Our target is IpgE, a bacterial chaperone protein. The site we are looking at is a set of strands with their neighbouring loops and the edge of a helix, where nonpolar side chains lie among acidic ones.

Here is the target: MEDLADVICRALGIPLIDIDDQAIMLDDDVLIYIEKEGDSINLLCPFCALPENINDLIYALSLNYSEKICLATDDEGGNLIARLDLTGINEFEDVYVNTEYYISRVRWLKDEFARRMKGY

And here is the starting antibody Fv: VH: EVQLVESGGGLVQPGRSLRLSCTASGFTFKIYRMDWVRQAPGKGLEWVAEIFNPNGFIHTEYAESVKGRFTISRDDSKSIVYLQMNSLRTEDTALYYCTRAFVIVRRGRFTYAMDVWGKGTTVTVSS VL: DIQMTQSPSSVSASVGDRVTITCRASQSIRSVLNWYQQKPGKAPKLLIYKASTLQSGVPSRFSGSGSGTDFTLTISSLQPEDFASYFCQQSYSSVSTFGGGTKVEME

Numbering runs sequentially along each chain. Binder residues carry a VH or VL label, and all others belong to the target. Every structure and effect you will hear about was computed, not measured.

## Design 1: VH Arg107

We began in CDR-H3, where changing VH arginine 107 to asparagine made for a worse predicted binder. The backbone hydrogen bond to Glu35 survived, but the salt bridge and packing with Glu37 went. The positive charge probably mattered, and arginine stayed.

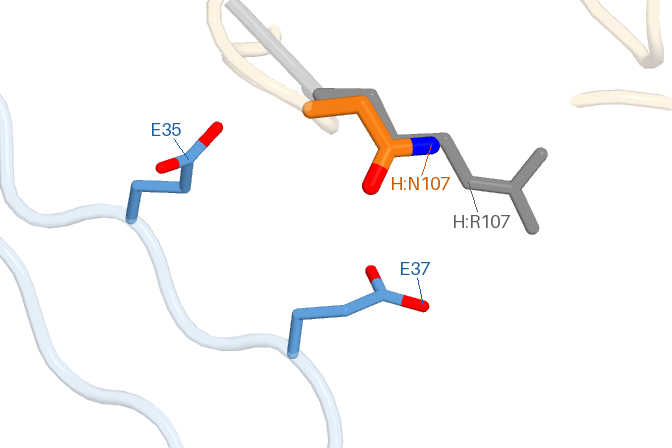
VH arginine 107 (gray) to asparagine (orange), with target Glu35 and Glu37 (blue). Only one of the repeated predictions is pictured each time, with dashes for its possible hydrogen bonds; the discussion ignores those that don't recur across predictions.

## Design 2: VH Pro54

With VH proline 54 to asparagine, in CDR-H2, we got a steep decline in predicted binding. The proline had rested against Pro46. The variant gave no reliable pose, so its contacts cannot tell us why. Proline stayed.

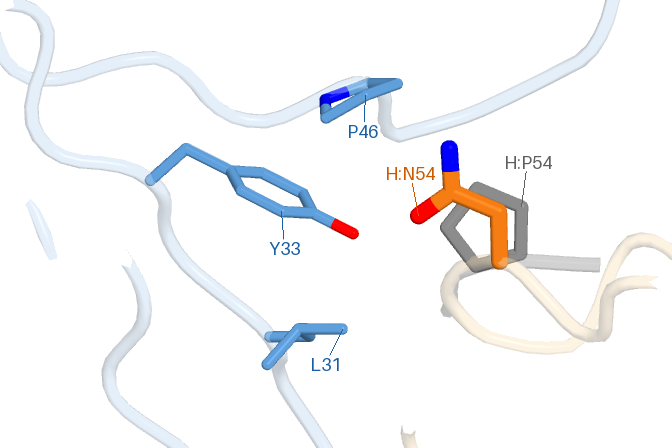
VH proline 54 to asparagine, with target Leu31, Tyr33 and Pro46.

## Design 3: VH Asn55

Next door, for VH asparagine 55 to glutamate, the predicted outlook was strongly negative. Asparagine had hydrogen-bonded to the backbone of Leu31 and Pro46 and touched Val30, Leu31 and Lys110. This variant could not be placed with confidence either, and was dropped. Perhaps the spot needs a hydrogen-bond donor, which glutamate's side chain lacks.

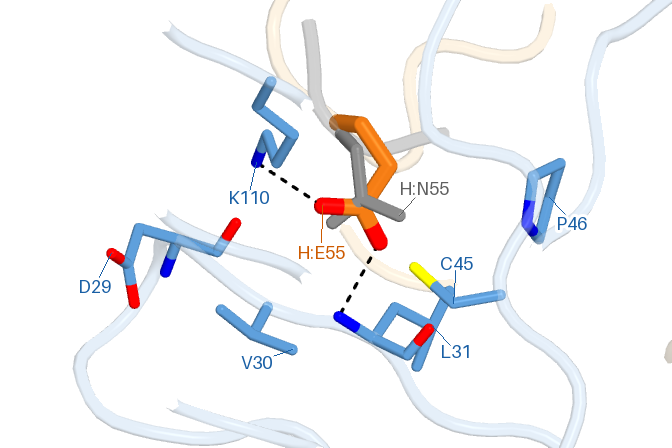
VH asparagine 55 to glutamate, with target Val30, Leu31, Pro46 and Lys110.

## Design 4: VH Lys30

In CDR-H1, VH lysine 30 to methionine made for a poorer modelled binder. Methionine still lay against Met25 but lost Asp28, including a hydrogen bond to its backbone. Lysine apparently used both its nonpolar stem and its charged tip, and it remained.

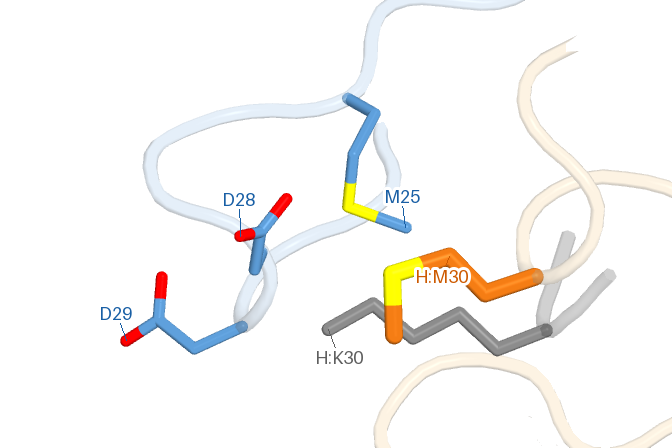
VH lysine 30 to methionine, with target Met25 and Asp28.

## Design 5: VH Val103

Introducing VH valine 103 to methionine, in CDR-H3, brought a decline in computed binding. Both side chains sat against Tyr33, so the contacts leave this unexplained. The parent sequence was still the starting one.

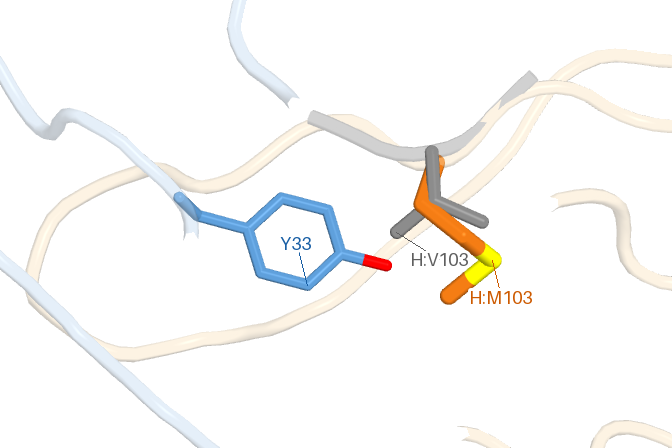
VH valine 103 to methionine, with target Tyr33.

## Design 6: VL Ser94

For VL serine 94 to arginine, in CDR-L3, the predicted outlook was positive. The backbone hydrogen bond to Glu76 held, and arginine now also lay against that glutamate. A long, positive side chain plausibly suits this acidic loop. The edit entered the parent sequence.

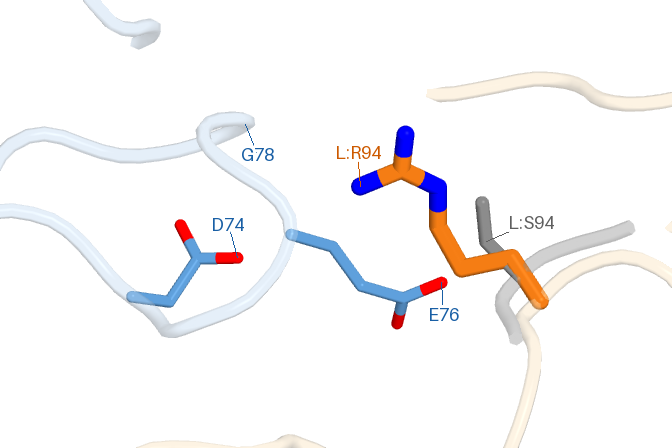
VL serine 94 to arginine, with target Asp74, Glu76 and Gly78.

## Design 7: VL Ser93

Changing the neighbouring VL serine 93 to glycine made for a far worse predicted binder, and was not kept. Either residue only grazed Glu76, but VL Arg94 lost its backbone hydrogen bond to that glutamate. Glycine may have loosened the loop, so a residue with little contact can still matter.

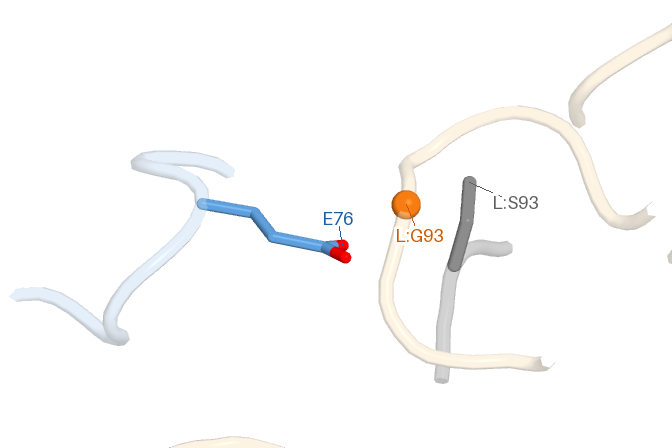
VL serine 93 to glycine, with target Glu76.

## Design 8: VH Arg106

With VH arginine 106 to serine, in CDR-H3, we got no real shift in predicted binding. In this parent sequence arginine merely brushed Glu35 and Glu37, while serine hydrogen-bonded to Glu37, perhaps offsetting the lost charge. Arginine stayed.

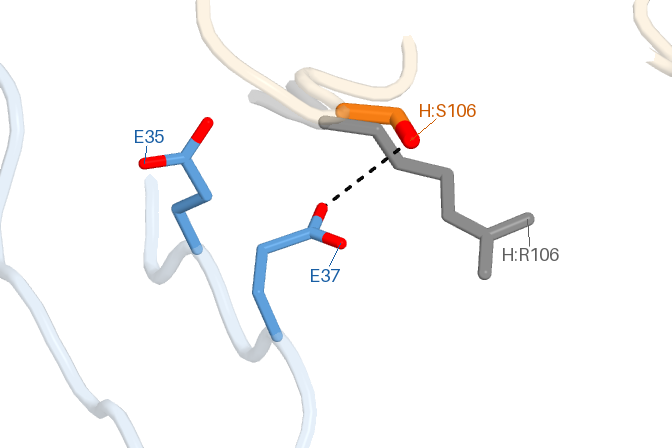
VH arginine 106 to serine, with target Glu35 and Glu37.

## Design 9: VH Pro54

For VH proline 54 to leucine, the computed outlook was strongly negative. Leucine kept the Pro46 contact and reached Asn79. However, VH Lys30 lost Met25 and a salt bridge to Asp28, and VH Asn55 no longer packed against Leu31. That suggests proline helped seat the surrounding loops, and it was retained.

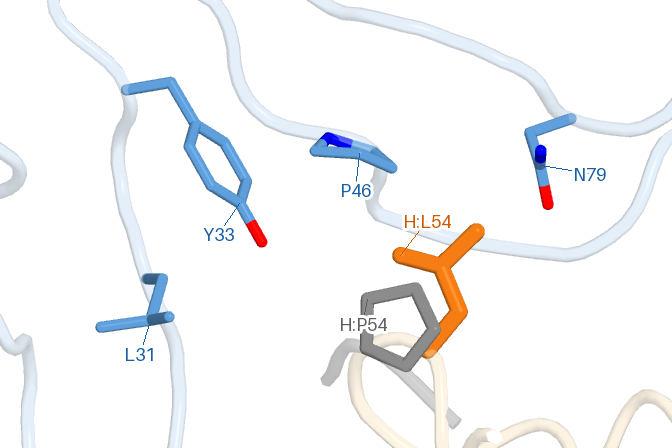
VH proline 54 to leucine, with target Leu31, Pro46 and Asn79.

## Design 10: VL Tyr49

In the framework, VL tyrosine 49 to asparagine made for an essentially unchanged predicted binder. Tyrosine had touched and hydrogen-bonded to Asp20, whereas asparagine made no lasting contact. That interaction seemed dispensable, though the edit was not carried forward.

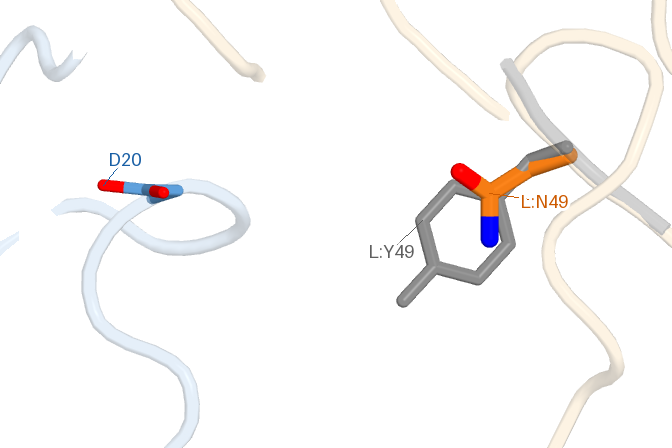
VL tyrosine 49 to asparagine, with target Asp20.

## Design 11: VH Gly108

Introducing VH glycine 108 to arginine, in CDR-H3, brought an improvement in predicted binding. Glycine had offered only backbone hydrogen bonds, to Glu35 and Asp75. Arginine kept those and added a salt bridge to Asp75, a hydrogen bond to the Thr73 backbone, and packing against Asp74, Asp75 and Ile81. Nearby, VH Val105 gained contact with Glu35, and VH Phe110 with Leu44. Arginine probably filled unused space beside the acidic loop, and it joined the parent sequence.

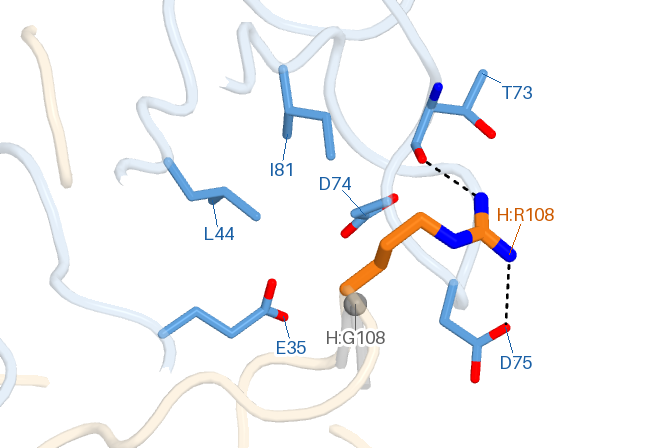
VH glycine 108 to arginine, with target Glu35, Thr73, Asp74, Asp75 and Ile81.

## Design 12: VH Val105

For VH valine 105 to alanine, in the same loop, the modelled outlook was neutral. Valine had touched Tyr33, Glu35 and Leu44, while alanine reached only Tyr33. VH Arg108 lost its Thr73 bond and Asp75 salt bridge, and VH Arg106 traded a bond to the Lys36 backbone for a salt bridge to Glu37. The contacts do not make clear why these losses cost so little. Valine stayed.

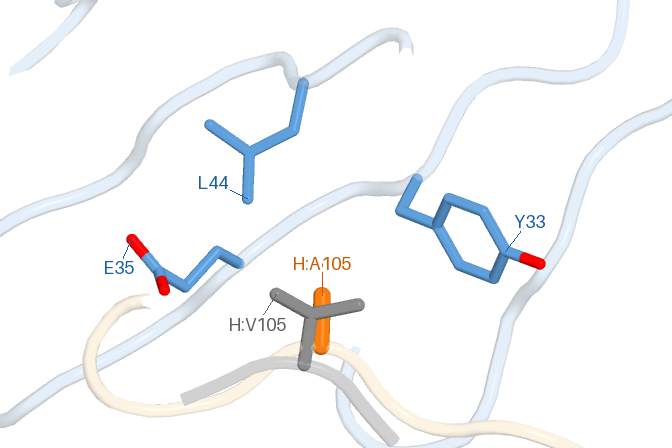
VH valine 105 to alanine, with target Tyr33, Glu35 and Leu44.

## Design 13: VH Pro54

Back in CDR-H2, VH proline 54 to valine made for a worse predicted binder. Valine still met Pro46, but VH Lys30 lost Met25 and VH Arg106 lost its bond to the Lys36 backbone. Again the cost seemed to fall elsewhere, and the edit was dropped.

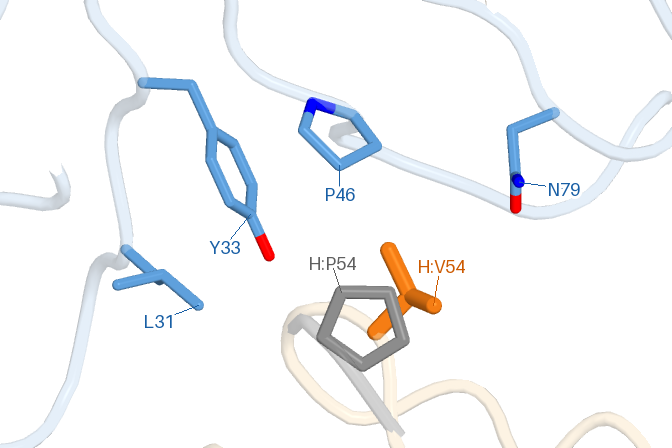
VH proline 54 to valine, with target Leu31, Tyr33, Pro46 and Asn79.

## Design 14: VH Pro54

With VH proline 54 to leucine, now in a parent sequence carrying VH Arg108, we got a decline in computed binding. The Pro46 contact held, and VL Tyr49 and VL Lys50 picked up Asp20. But packing was lost between VH Lys30 and Met25, VH Asn55 and Leu31, and VH His59 and Gly78. Proline stayed. Its ring restrains the backbone, which may be what every replacement lacked.

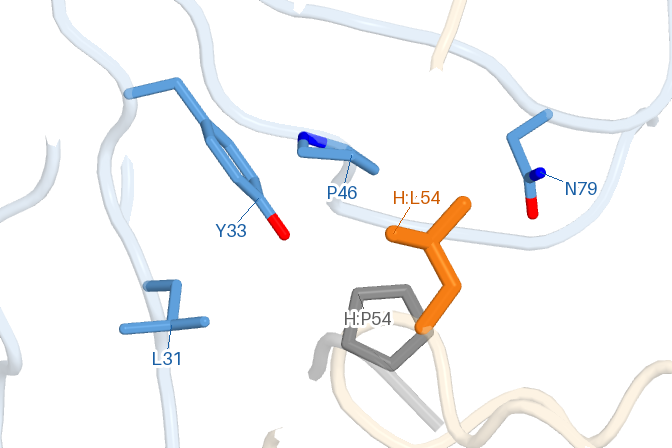
VH proline 54 to leucine, with target Leu31, Tyr33, Pro46 and Asn79.

## Design 15: VH Val105

For VH valine 105 to leucine, the predicted outlook was positive. Leucine kept Tyr33 and Leu44 and exchanged Glu35 for Ile81, plausibly a better nonpolar fit. VH Arg106 gained salt bridges to Asp20 and Glu37, and VH Phe110 reached Asn79. In return, VH Arg107 stopped packing against Glu37, and VH Arg108 lost its Glu35 hydrogen bond and Asp75 salt bridge. Leucine entered the parent sequence.

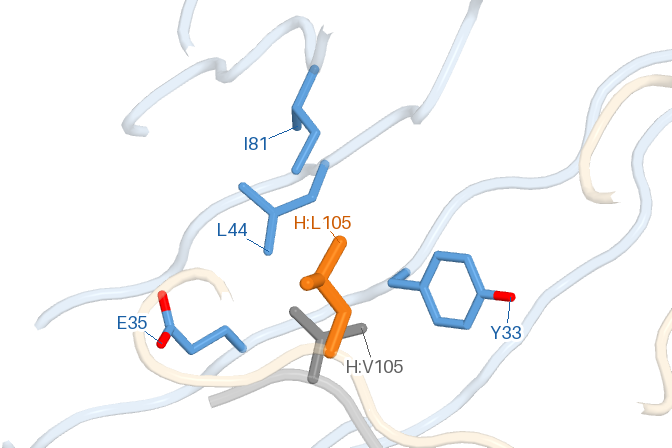
VH valine 105 to leucine, with target Tyr33, Glu35, Leu44 and Ile81.

## Design 16: VH Leu105

Changing VH leucine 105 to aspartate made for a far worse predicted binder. The packing against Tyr33, Leu44 and Ile81 vanished, and the new negative charge sat near Glu35, probably repelling it. Other contacts shifted too: VH Arg106 left Asp20 for new contacts, VH Ile104 lost Asp21, and VH His59 lost Gly78. Leucine stayed.

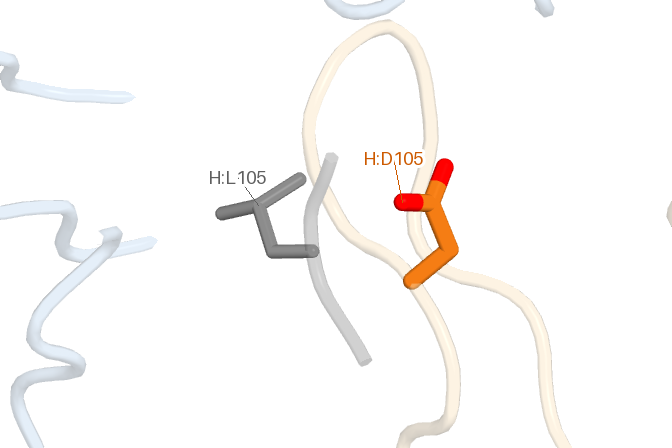
VH leucine 105 to aspartate, with the old binder laid onto the new pose and no target residue near enough to draw.

## What the predictions favor

The best design combined VL serine 94 to arginine, VH glycine 108 to arginine and VH valine 105 to leucine. It had a confidently modelled interface and was predicted to bind far better than the start.

Here is its sequence: VH: EVQLVESGGGLVQPGRSLRLSCTASGFTFKIYRMDWVRQAPGKGLEWVAEIFNPNGFIHTEYAESVKGRFTISRDDSKSIVYLQMNSLRTEDTALYYCTRAFVILRRRRFTYAMDVWGKGTTVTVSS VL: DIQMTQSPSSVSASVGDRVTITCRASQSIRSVLNWYQQKPGKAPKLLIYKASTLQSGVPSRFSGSGSGTDFTLTISSLQPEDFASYFCQQSYSRVSTFGGGTKVEME

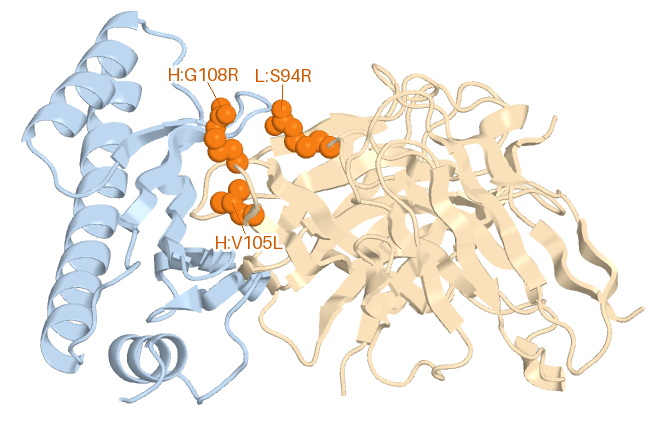
The whole final complex, with the target pale blue, the binder pale orange and the edited side chains as orange spheres.

So what does IpgE want? At the patch formed by Tyr33, Leu44 and Ile81, the predictions favor nonpolar side chains: leucine at VH 105, and valine over methionine at VH 103, alongside the unedited VH Phe110. Around that patch they favor arginine at VH 107, VH 108 and VL 94, facing Glu37 and the loop from Asp74 to Glu76, where the unedited VH Arg109 also formed salt bridges. VH 106 and VL 49 each tolerated the one edit tried.

They also favor keeping lysine at VH 30 for Asp28, asparagine at VH 55 for the target's backbone, and the likely loop supports, VH Pro54 and VL Ser93. By these predictions, you should avoid an acid at VH 55 or VH 105, glycine at VL 93, and replacing the proline at VH 54.